The binder covers a surface of the Stenotrophomonas host attachment protein made up of a strand edge, neighbouring loops and short stretches of helix. It is a nanobody, numbered sequentially along its chain rather than by an antibody scheme. The structures and binding effects described here, however plausible, are computed predictions and have not been measured.

Target sequence: MSLIPQGTWVVVANGRSVRVLRNVGTETQLKLHQDPTPTLDTENVGPSGLQPKENDTGEAAFVKLLADWLNRQALAHHFERLVLVADAVSLGEIRPQLHKEVQARLHAEIVKDWTNIPLDDIEKALNAQRI

Starting binder: QVQLQESGGGLVQPGGSLRLSCAASGSVFRIRNAGWYRQAPGKQREQVATIGQSGRTNYADSVKGRFTISRDNAKNTVYLQMNSLKPEDTAVYYCNAIALLYNGMVELSWGQGTQVTVSS

Computed backbone of the complex, before any changes:
Amino acid sequence: MSLIPQGTWVVVANGRSVRVLRNVGTETQLKLHQDPTPTLDTENVGPSGLQPKENDTGEAAFVKLLADWLNRQALAHHFERLVLVADAVSLGEIRPQLHKEVQARLHAEIVKDWTNIPLDDIEKALNAQRI
Amino acid sequence: QVQLQESGGGLVQPGGSLRLSCAASGSVFRIRNAGWYRQAPGKQREQVATIGQSGRTNYADSVKGRFTISRDNAKNTVYLQMNSLKPEDTAVYYCNAIALLYNGMVELSWGQGTQVTVSS
Repeated sequence: MSLIPQGTWVVVANGRSVRVLRNVGTETQLKLHQDPTPTLDTENVGPSGLQPKENDTGEAAFVKLLADWLNRQALAHHFERLVLVADAVSLGEIRPQLHKEVQARLHAEIVKDWTNIPLDDIEKALNAQRI
Repeated sequence: QVQLQESGGGLVQPGGSLRLSCAASGSVFRIRNAGWYRQAPGKQREQVATIGQSGRTNYADSVKGRFTISRDNAKNTVYLQMNSLKPEDTAVYYCNAIALLYNGMVELSWGQGTQVTVSS
């Protein structure tokens, strides 16, 4: 039973969206609170000079911005533990870009795209996980 | 989900002006960051202008002094004012935006593009 401690960040993402949640409950009674906003620094968003192809929506650029943002939050000590939830492609693109300080705080990875499910359902799904 | 729709493109003579709009729809609470990009036939897409959450703007050298990016937060719309247009400005113009949705999600979206043609 890998329990999720109080204060743990739960970041739920895919290739174009992210939600930042925090366990404000106990490790045995999860309660997720959605912090109002991560601020992604996006002054140069999207692939410069590339024409979008049918399935090319700039997802690599978004994943890089998310990884850079996570790196900054870890270096600033804004979280001590992280659960990272994303689809397999996004996780594969995020993981190599994470600073060692993020990797050191990584409590678990979950291969799911939960960006569009309600918080209560994310809580239930996390309670069902055997991390 | 966020959908972006560009409008305002068209045919214009050299030296003319156009104003492009990029309207965000769906569950958008607020546009945080946005940009305009363009792609001419046979060329790579290039960044034209960006506007950040703080209102800081950046421009490609080829458009500085002629183009202005702005936004209207109440309408969730981003604009590109294009003055002193030249034939080399002919391209498909795309917008993108990072938006905060009502459910607290942050989402990057691209529009489908609008054609700008500068020709006599």

At the outset, the binder's CDR3 pairs its backbone with target Arg16 and Val18, while CDR1 and CDR2 reach target Thr37, Thr42 and Glu43. Each mutant is built on the best design so far, called the baseline.

## Mutant 1: position 108

Glutamine goes in place of Leu108, a CDR3 residue that pairs backbones with target Arg16 and rests against target Phe62. In the computational screen, this is predicted to weaken binding greatly, and the baseline stays. No reliable pose emerges. A polar amide is probably a poor partner for the phenyl ring.

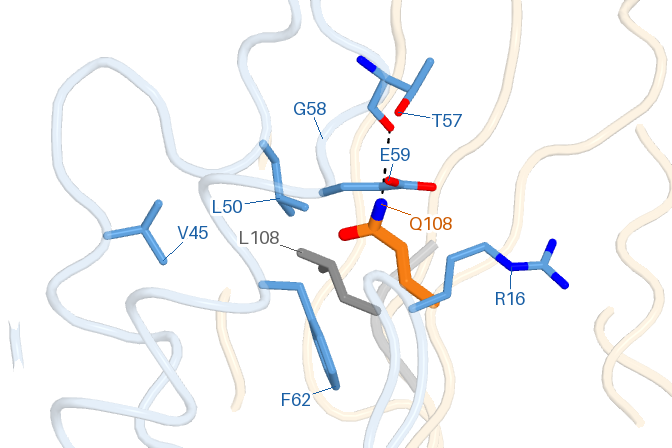
Glutamine in place of Leu108 near target Arg16 and Phe62, with the old side chain gray, the new one orange and target residues blue. Here and below, any dashes link polar atoms that lie close in one sampled model; only those that persist from model to model count as bonds in the text.

## Mutant 2: position 98

This mutant has tryptophan in place of Ile98, which lies against target Thr42 from CDR3. Its predicted hold on the target is far looser than the baseline's, so it is dropped. The binder finds no dependable placement, perhaps because the indole is too large for the space.

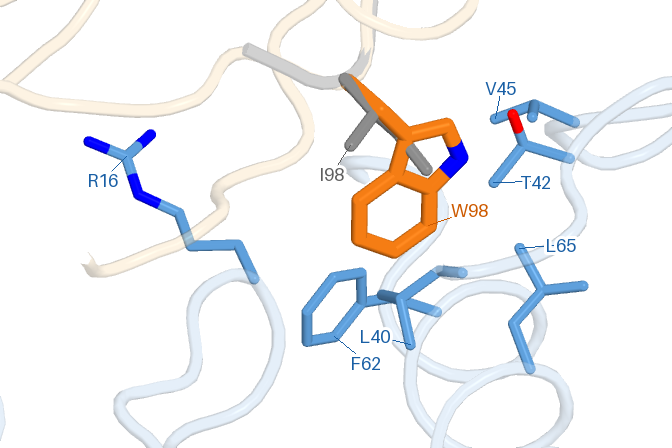
Tryptophan in place of Ile98, overlaid on the baseline pose near target Leu40, Thr42 and Phe62.

## Mutant 3: positions 33, 56 and 103

The mutations are tryptophan in place of Asn33, threonine in place of Arg56 and histidine in place of Asn103. Asn33 in CDR1 hydrogen-bonds to target Thr42, Arg56 in CDR2 grazes target Glu43, and the backbone of Asn103 in CDR3 bonds to target Gln34. For this binder, the set is predicted to hinder binding and is not kept. The pose is uncertain. Crowding at Thr42 is plausible, but no single mutation can be blamed.

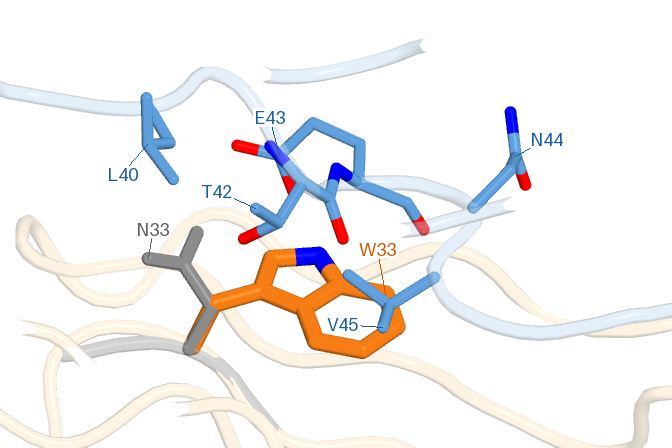
Tryptophan in place of Asn33, overlaid on the baseline pose near target Thr42 and Glu43.

## Mutant 4: position 108

Here tryptophan stands in place of Leu108, the partner of target Arg16 and Phe62. The model suggests lower affinity than before, and leucine stays. Tryptophan keeps the backbone pairing, bonds to the backbone of target Gly15 and lies against target Arg16, Gly58, Glu59 and Phe62. The pose shifts, however, so fitting the ring may cost more than these contacts return.

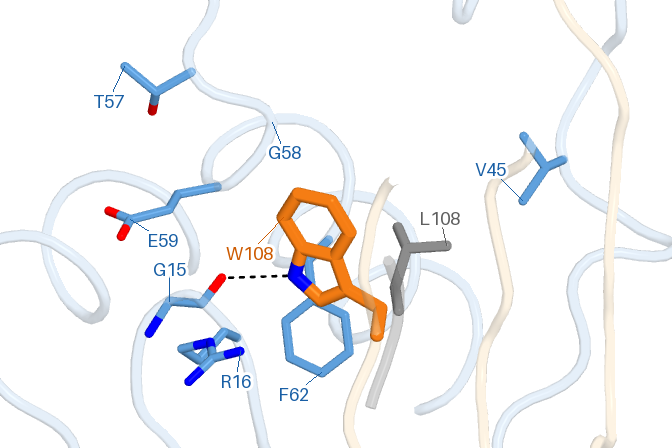
Tryptophan in place of Leu108 among target Gly15, Arg16, Glu59 and Phe62.

## Mutant 5: positions 50, 105 and 108

This mutant carries asparagine in place of Thr50, asparagine in place of Met105 and isoleucine in place of Leu108. Thr50 in CDR2 has no lasting target contact, Met105 in CDR3 rests on target Ser17, Arg19 and Thr115, and Leu108 meets target Arg16 and Phe62. All told, the variant is predicted to bind more strongly and becomes the baseline.

Asn50 hydrogen-bonds to target Thr42. Asn105 stays against target Arg19 and bonds to target Gln34 and the Thr115 backbone, while Ile108 preserves the backbone pairing and Phe62 contact. The added hydrogen bonds may explain the gain, though the contributions cannot be separated.

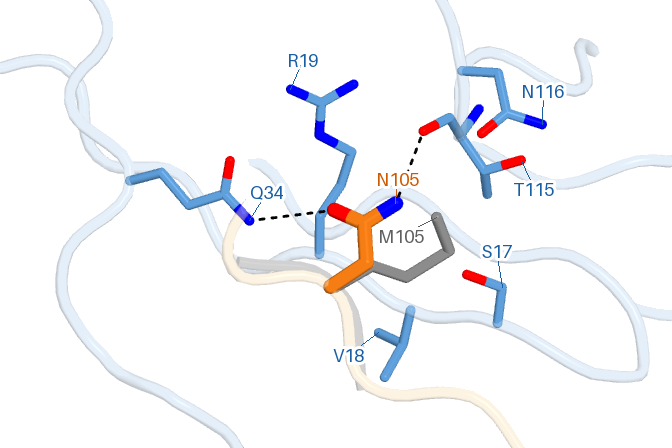
Asparagine in place of Met105 beside target Arg19, Gln34 and Thr115.

## Mutant 6: positions 33, 100 and 104

Glycine goes in place of Asn33, methionine in place of Leu100 and arginine in place of Gly104. Asn33 now bonds to the backbone of target Leu40. In CDR3, Leu100 brushes target Thr37 and the Gly104 backbone bonds to target Gln34. The screen predicts much weaker binding, and the baseline stands. No trustworthy pose results. Losing the amide or restricting a flexible glycine could each contribute.

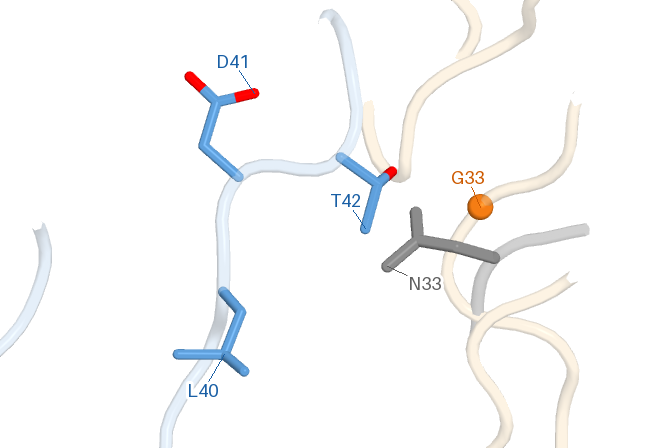
Glycine in place of Asn33 near target Leu40, Asp41 and Thr42.

## Mutant 7: positions 52, 55 and 103

The changes are arginine in place of Gly52, lysine in place of Gly55 and histidine in place of Asn103. Both CDR2 glycines skim target Glu43, Gly52 also skims target Thr42, and Asn103 lightly touches target Gln34. The modelled hold is far looser, so none is retained. The binder's placement is unresolved. Although positive charges might suit Glu43, the loop may lack room for long side chains.

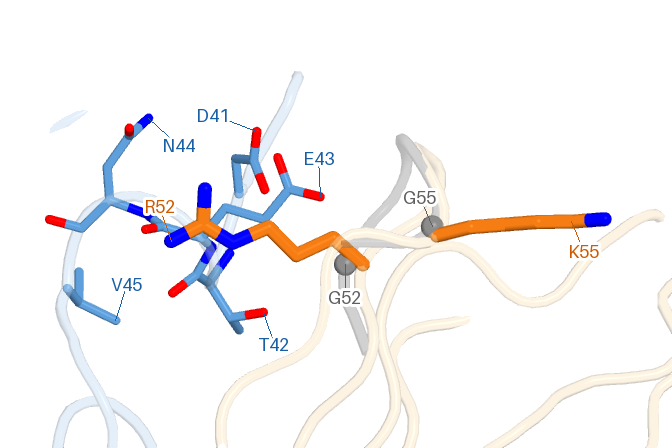
Arginine in place of Gly52 and lysine in place of Gly55, overlaid on the baseline pose near target Thr42 and Glu43.

## Mutant 8: positions 33, 105 and 107

This set has threonine in place of Asn33, glycine in place of Asn105 and lysine in place of Glu107. Asn33 bonds to target Leu40, Asn105 meets target Arg19, Gln34 and Thr115, and Glu107 in CDR3 forms a salt bridge with target Arg16. The set is predicted to hinder binding severely and is discarded. It has no reliable pose. Charge repulsion at Arg16 is one possible cause, and the missing side chain at 105 is another.

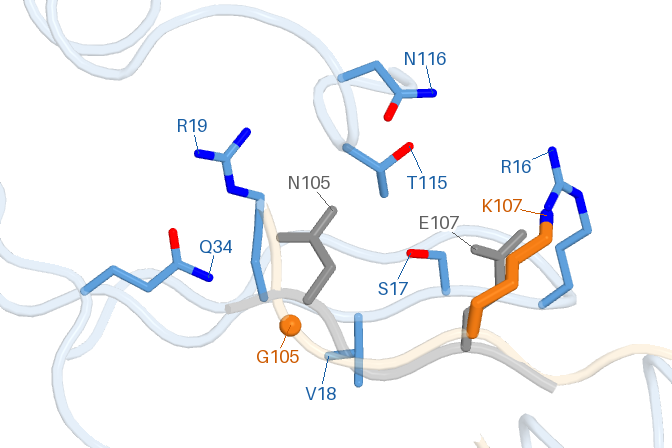
Glycine in place of Asn105 and lysine in place of Glu107, overlaid on the baseline pose near target Arg16, Arg19 and Gln34.

## Mutant 9: positions 50, 54 and 105

Leucine goes in place of Asn50, arginine in place of Ser54 and tyrosine in place of Asn105. The outgoing residues hydrogen-bond to target Thr42, Glu43, and Gln34 and Thr115, respectively. The model suggests far lower affinity, leaving the baseline unchanged. The pose is uncertain, possibly because small polar groups give way to bulkier ones in both CDR2 and CDR3.

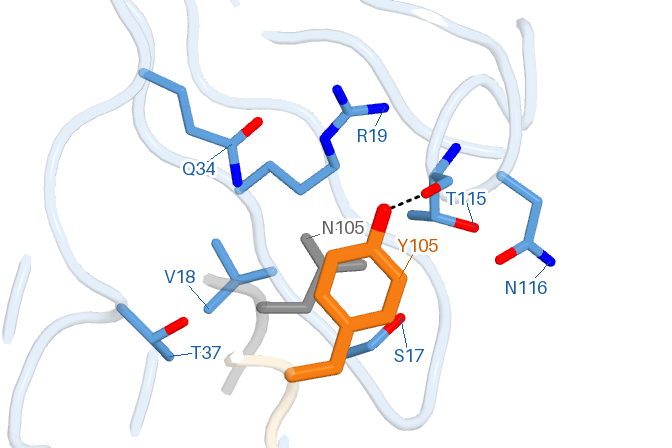
Tyrosine in place of Asn105 near target Arg19, Gln34 and Thr115.

## Mutant 10: positions 54, 105 and 107

Here asparagine is in place of Ser54, tyrosine in place of Asn105 and arginine in place of Glu107. Ser54 bonds to target Glu43, Asn105 sits against target Arg19, and Glu107 pairs with target Arg16. Overall, the variant is computed to bind far more weakly and is set aside. No dependable complex emerges. Tyrosine at 105 and a positive charge at 107 are recurring suspects, but neither is tested alone.

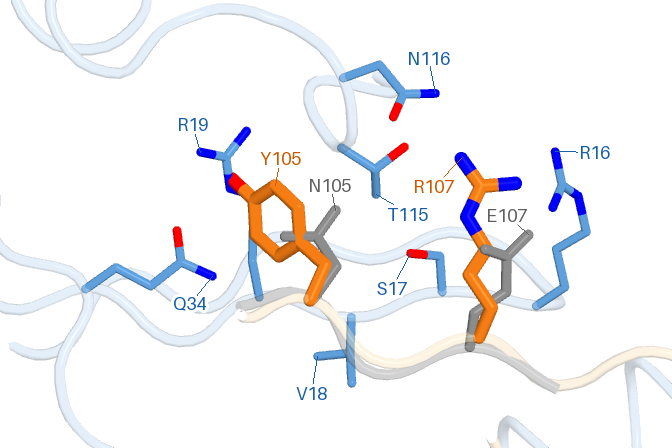
Tyrosine in place of Asn105 and arginine in place of Glu107, overlaid on the baseline pose near target Arg16 and Arg19.

## Mutant 11: positions 32, 103 and 105

This mutant has glutamine in place of Arg32, aspartate in place of Asn103 and leucine in place of Asn105. Arg32 in CDR1 has no persistent contact in the baseline, Asn103 grazes target Gln34, and Asn105 meets target Arg19, Gln34 and Thr115. The screen predicts much stronger binding, and all three mutations carry forward.

Gln32 bonds to the backbone of target Pro38 and Leu40 and rests on target Thr39. Asp103 forms a salt bridge with target Arg19, and its backbone bonds to Arg19 and Gln34. Leu105 lies along target Ser17, Val18 and Arg19. The pose shifts: binder Gly55 gains a bond to target Glu43, Ile98 reaches target Phe62 and Ile108 reaches target Gly58, while Gly104 loses its Gln34 bond. Charge pairing and closer fit probably both help, but no mutation earns the credit alone.

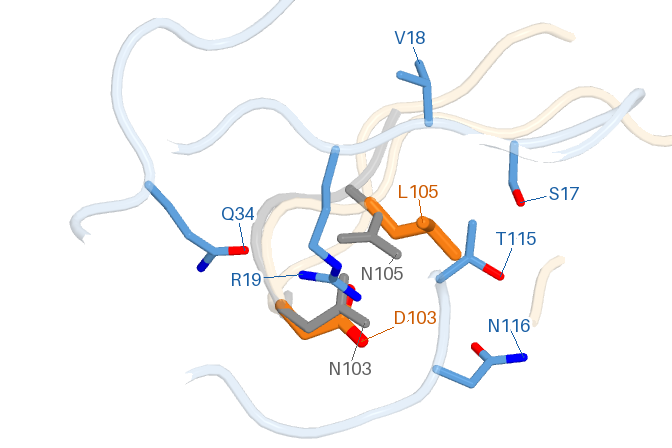
Leucine in place of Asn105 and aspartate in place of Asn103 beside target Ser17, Arg19 and Gln34.

## Mutant 12: position 50

Glutamate goes in place of Asn50, which hydrogen-bonds to target Thr42. The predicted hold becomes far looser, and asparagine stays. The binder adopts a different pose, with Glu50 forming a salt bridge to target Arg81. A negative charge may be unwelcome at the original site, close to target Asp41 and Glu43.

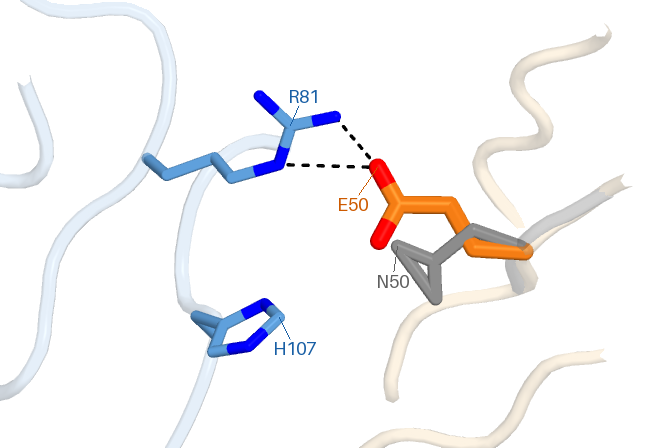
Glutamate in place of Asn50 near target Arg81 and His107, with the earlier binder overlaid on the new pose.

## Mutant 13: positions 32, 52 and 104

Asparagine goes in place of each of Gln32, Gly52 and Gly104. Gln32 bonds to the backbone of target Pro38 and Leu40, Gly52 skims target Asp41 and Glu43, and Gly104 skims target Val18, Arg19 and Gln34. For this binder, the set is expected to hinder binding greatly and is not adopted. No pose is reliable. The shorter amide at 32 may fall short, or the glycine sites may be too tight.

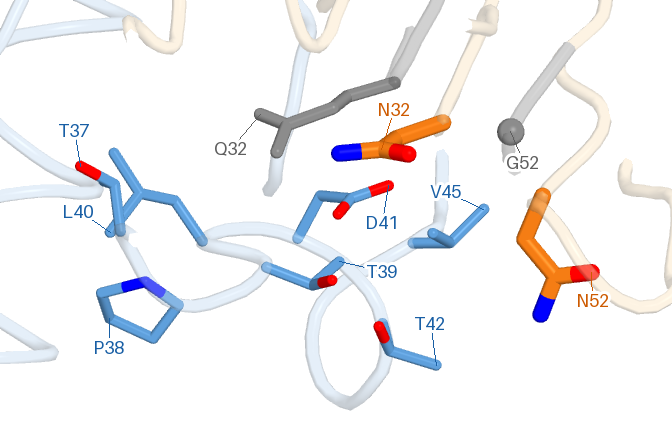
Asparagine in place of Gln32 and Gly52 near target Pro38, Leu40 and Asp41.

## Mutant 14: position 100

This mutant has phenylalanine in place of Leu100, which rests on target Thr37. The model suggests much lower affinity, so leucine remains. Phenylalanine still touches Thr37, but binder Gln53 and Gly55 lose backbone bonds to target Glu43, and Asp103 loses its backbone bond to target Arg19. The local contact does not explain this, though the ring may nudge the binder out of alignment.

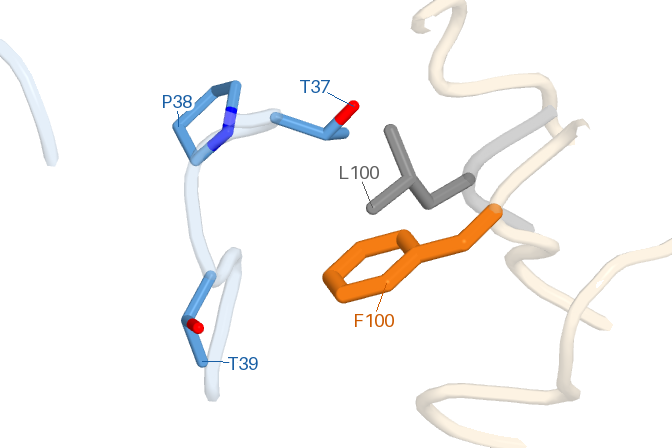
Phenylalanine in place of Leu100 beside target Thr37, Pro38 and Thr39.

## Mutant 15: position 98

Threonine goes in place of Ile98, which now sits against target Leu40 and Phe62. All told, the variant is predicted to bind far more weakly and is dropped. Its placement is uncertain. Together with the tryptophan result, this suggests that the site needs a nonpolar side chain of moderate size.

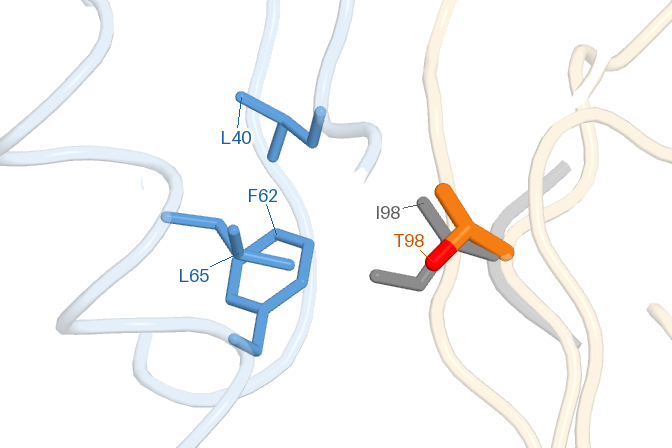
Threonine in place of Ile98, overlaid on the baseline pose near target Leu40, Phe62 and Leu65.

## Mutant 16: position 108

Leucine goes in place of Ile108, which pairs backbones with target Arg16 and touches target Arg16, Gly58 and Phe62. The screen predicts stronger binding, and the mutation is kept. Leucine maintains the pairing and packing and also reaches target Glu59. Branching farther from the backbone probably fits this hollow better, which hints that the gain in mutant 5 came from its other mutations.

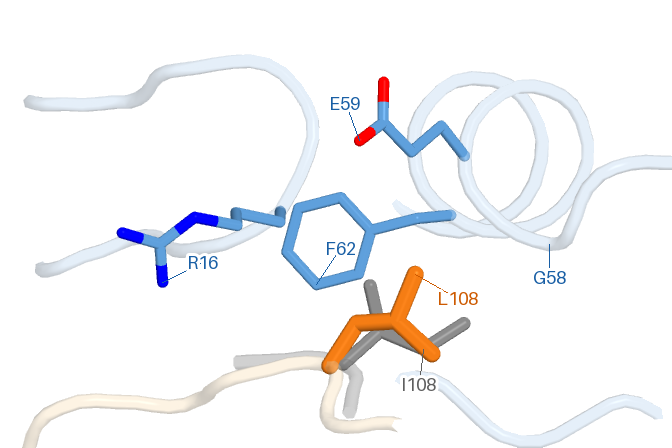
Leucine in place of Ile108 among target Arg16, Gly58, Glu59 and Phe62.

## The resulting design

Mutant 16 is the best design overall, with a confidently modelled interface and much stronger predicted binding than the start. It differs from the start at Gln32, Asn50, Asp103 and Leu105.

Final binder: QVQLQESGGGLVQPGGSLRLSCAASGSVFRIQNAGWYRQAPGKQREQVANIGQSGRTNYADSVKGRFTISRDNAKNTVYLQMNSLKPEDTAVYYCNAIALLYDGLVELSWGQGTQVTVSS

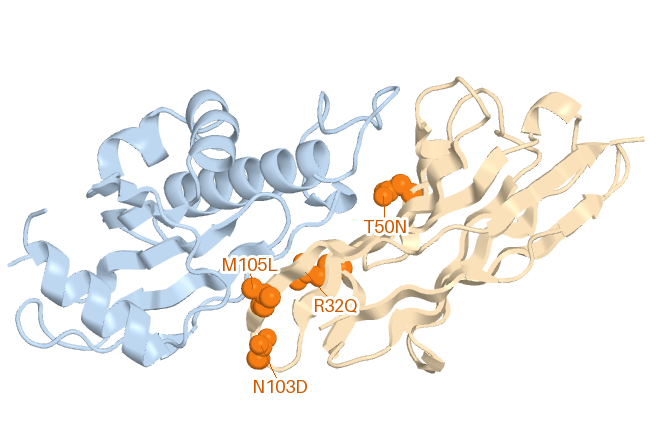
The whole final complex, with the target pale blue, the binder pale orange and side chains that differ from the start as orange spheres.

## What this target wants

The predictions favor a CDR3 whose Val106 and Leu108 pair backbones with target Val18 and Arg16, supported by medium-sized aliphatic side chains. These are Ile98 against target Leu40 and Phe62, Leu100 against target Thr37, and Leu108 against target Phe62. Aspartate at 103 and leucine at 105 appear to suit target Arg19, although they are favored only as part of a set.

In CDR1 and CDR2, the predictions favor neutral polar groups: Gln32 for the target backbone at Pro38 and Leu40, Asn33 and Asn50 for target Thr42, and Ser54 with the adjacent backbone for target Glu43.

Single mutations argue against tryptophan at 98 or 108, phenylalanine at 100, threonine at 98, glutamine at 108 and glutamate at 50. With less certainty, the combined mutants argue against a positive charge at 107, tyrosine at 105 and replacing the binder's glycines at 52, 55 and 104.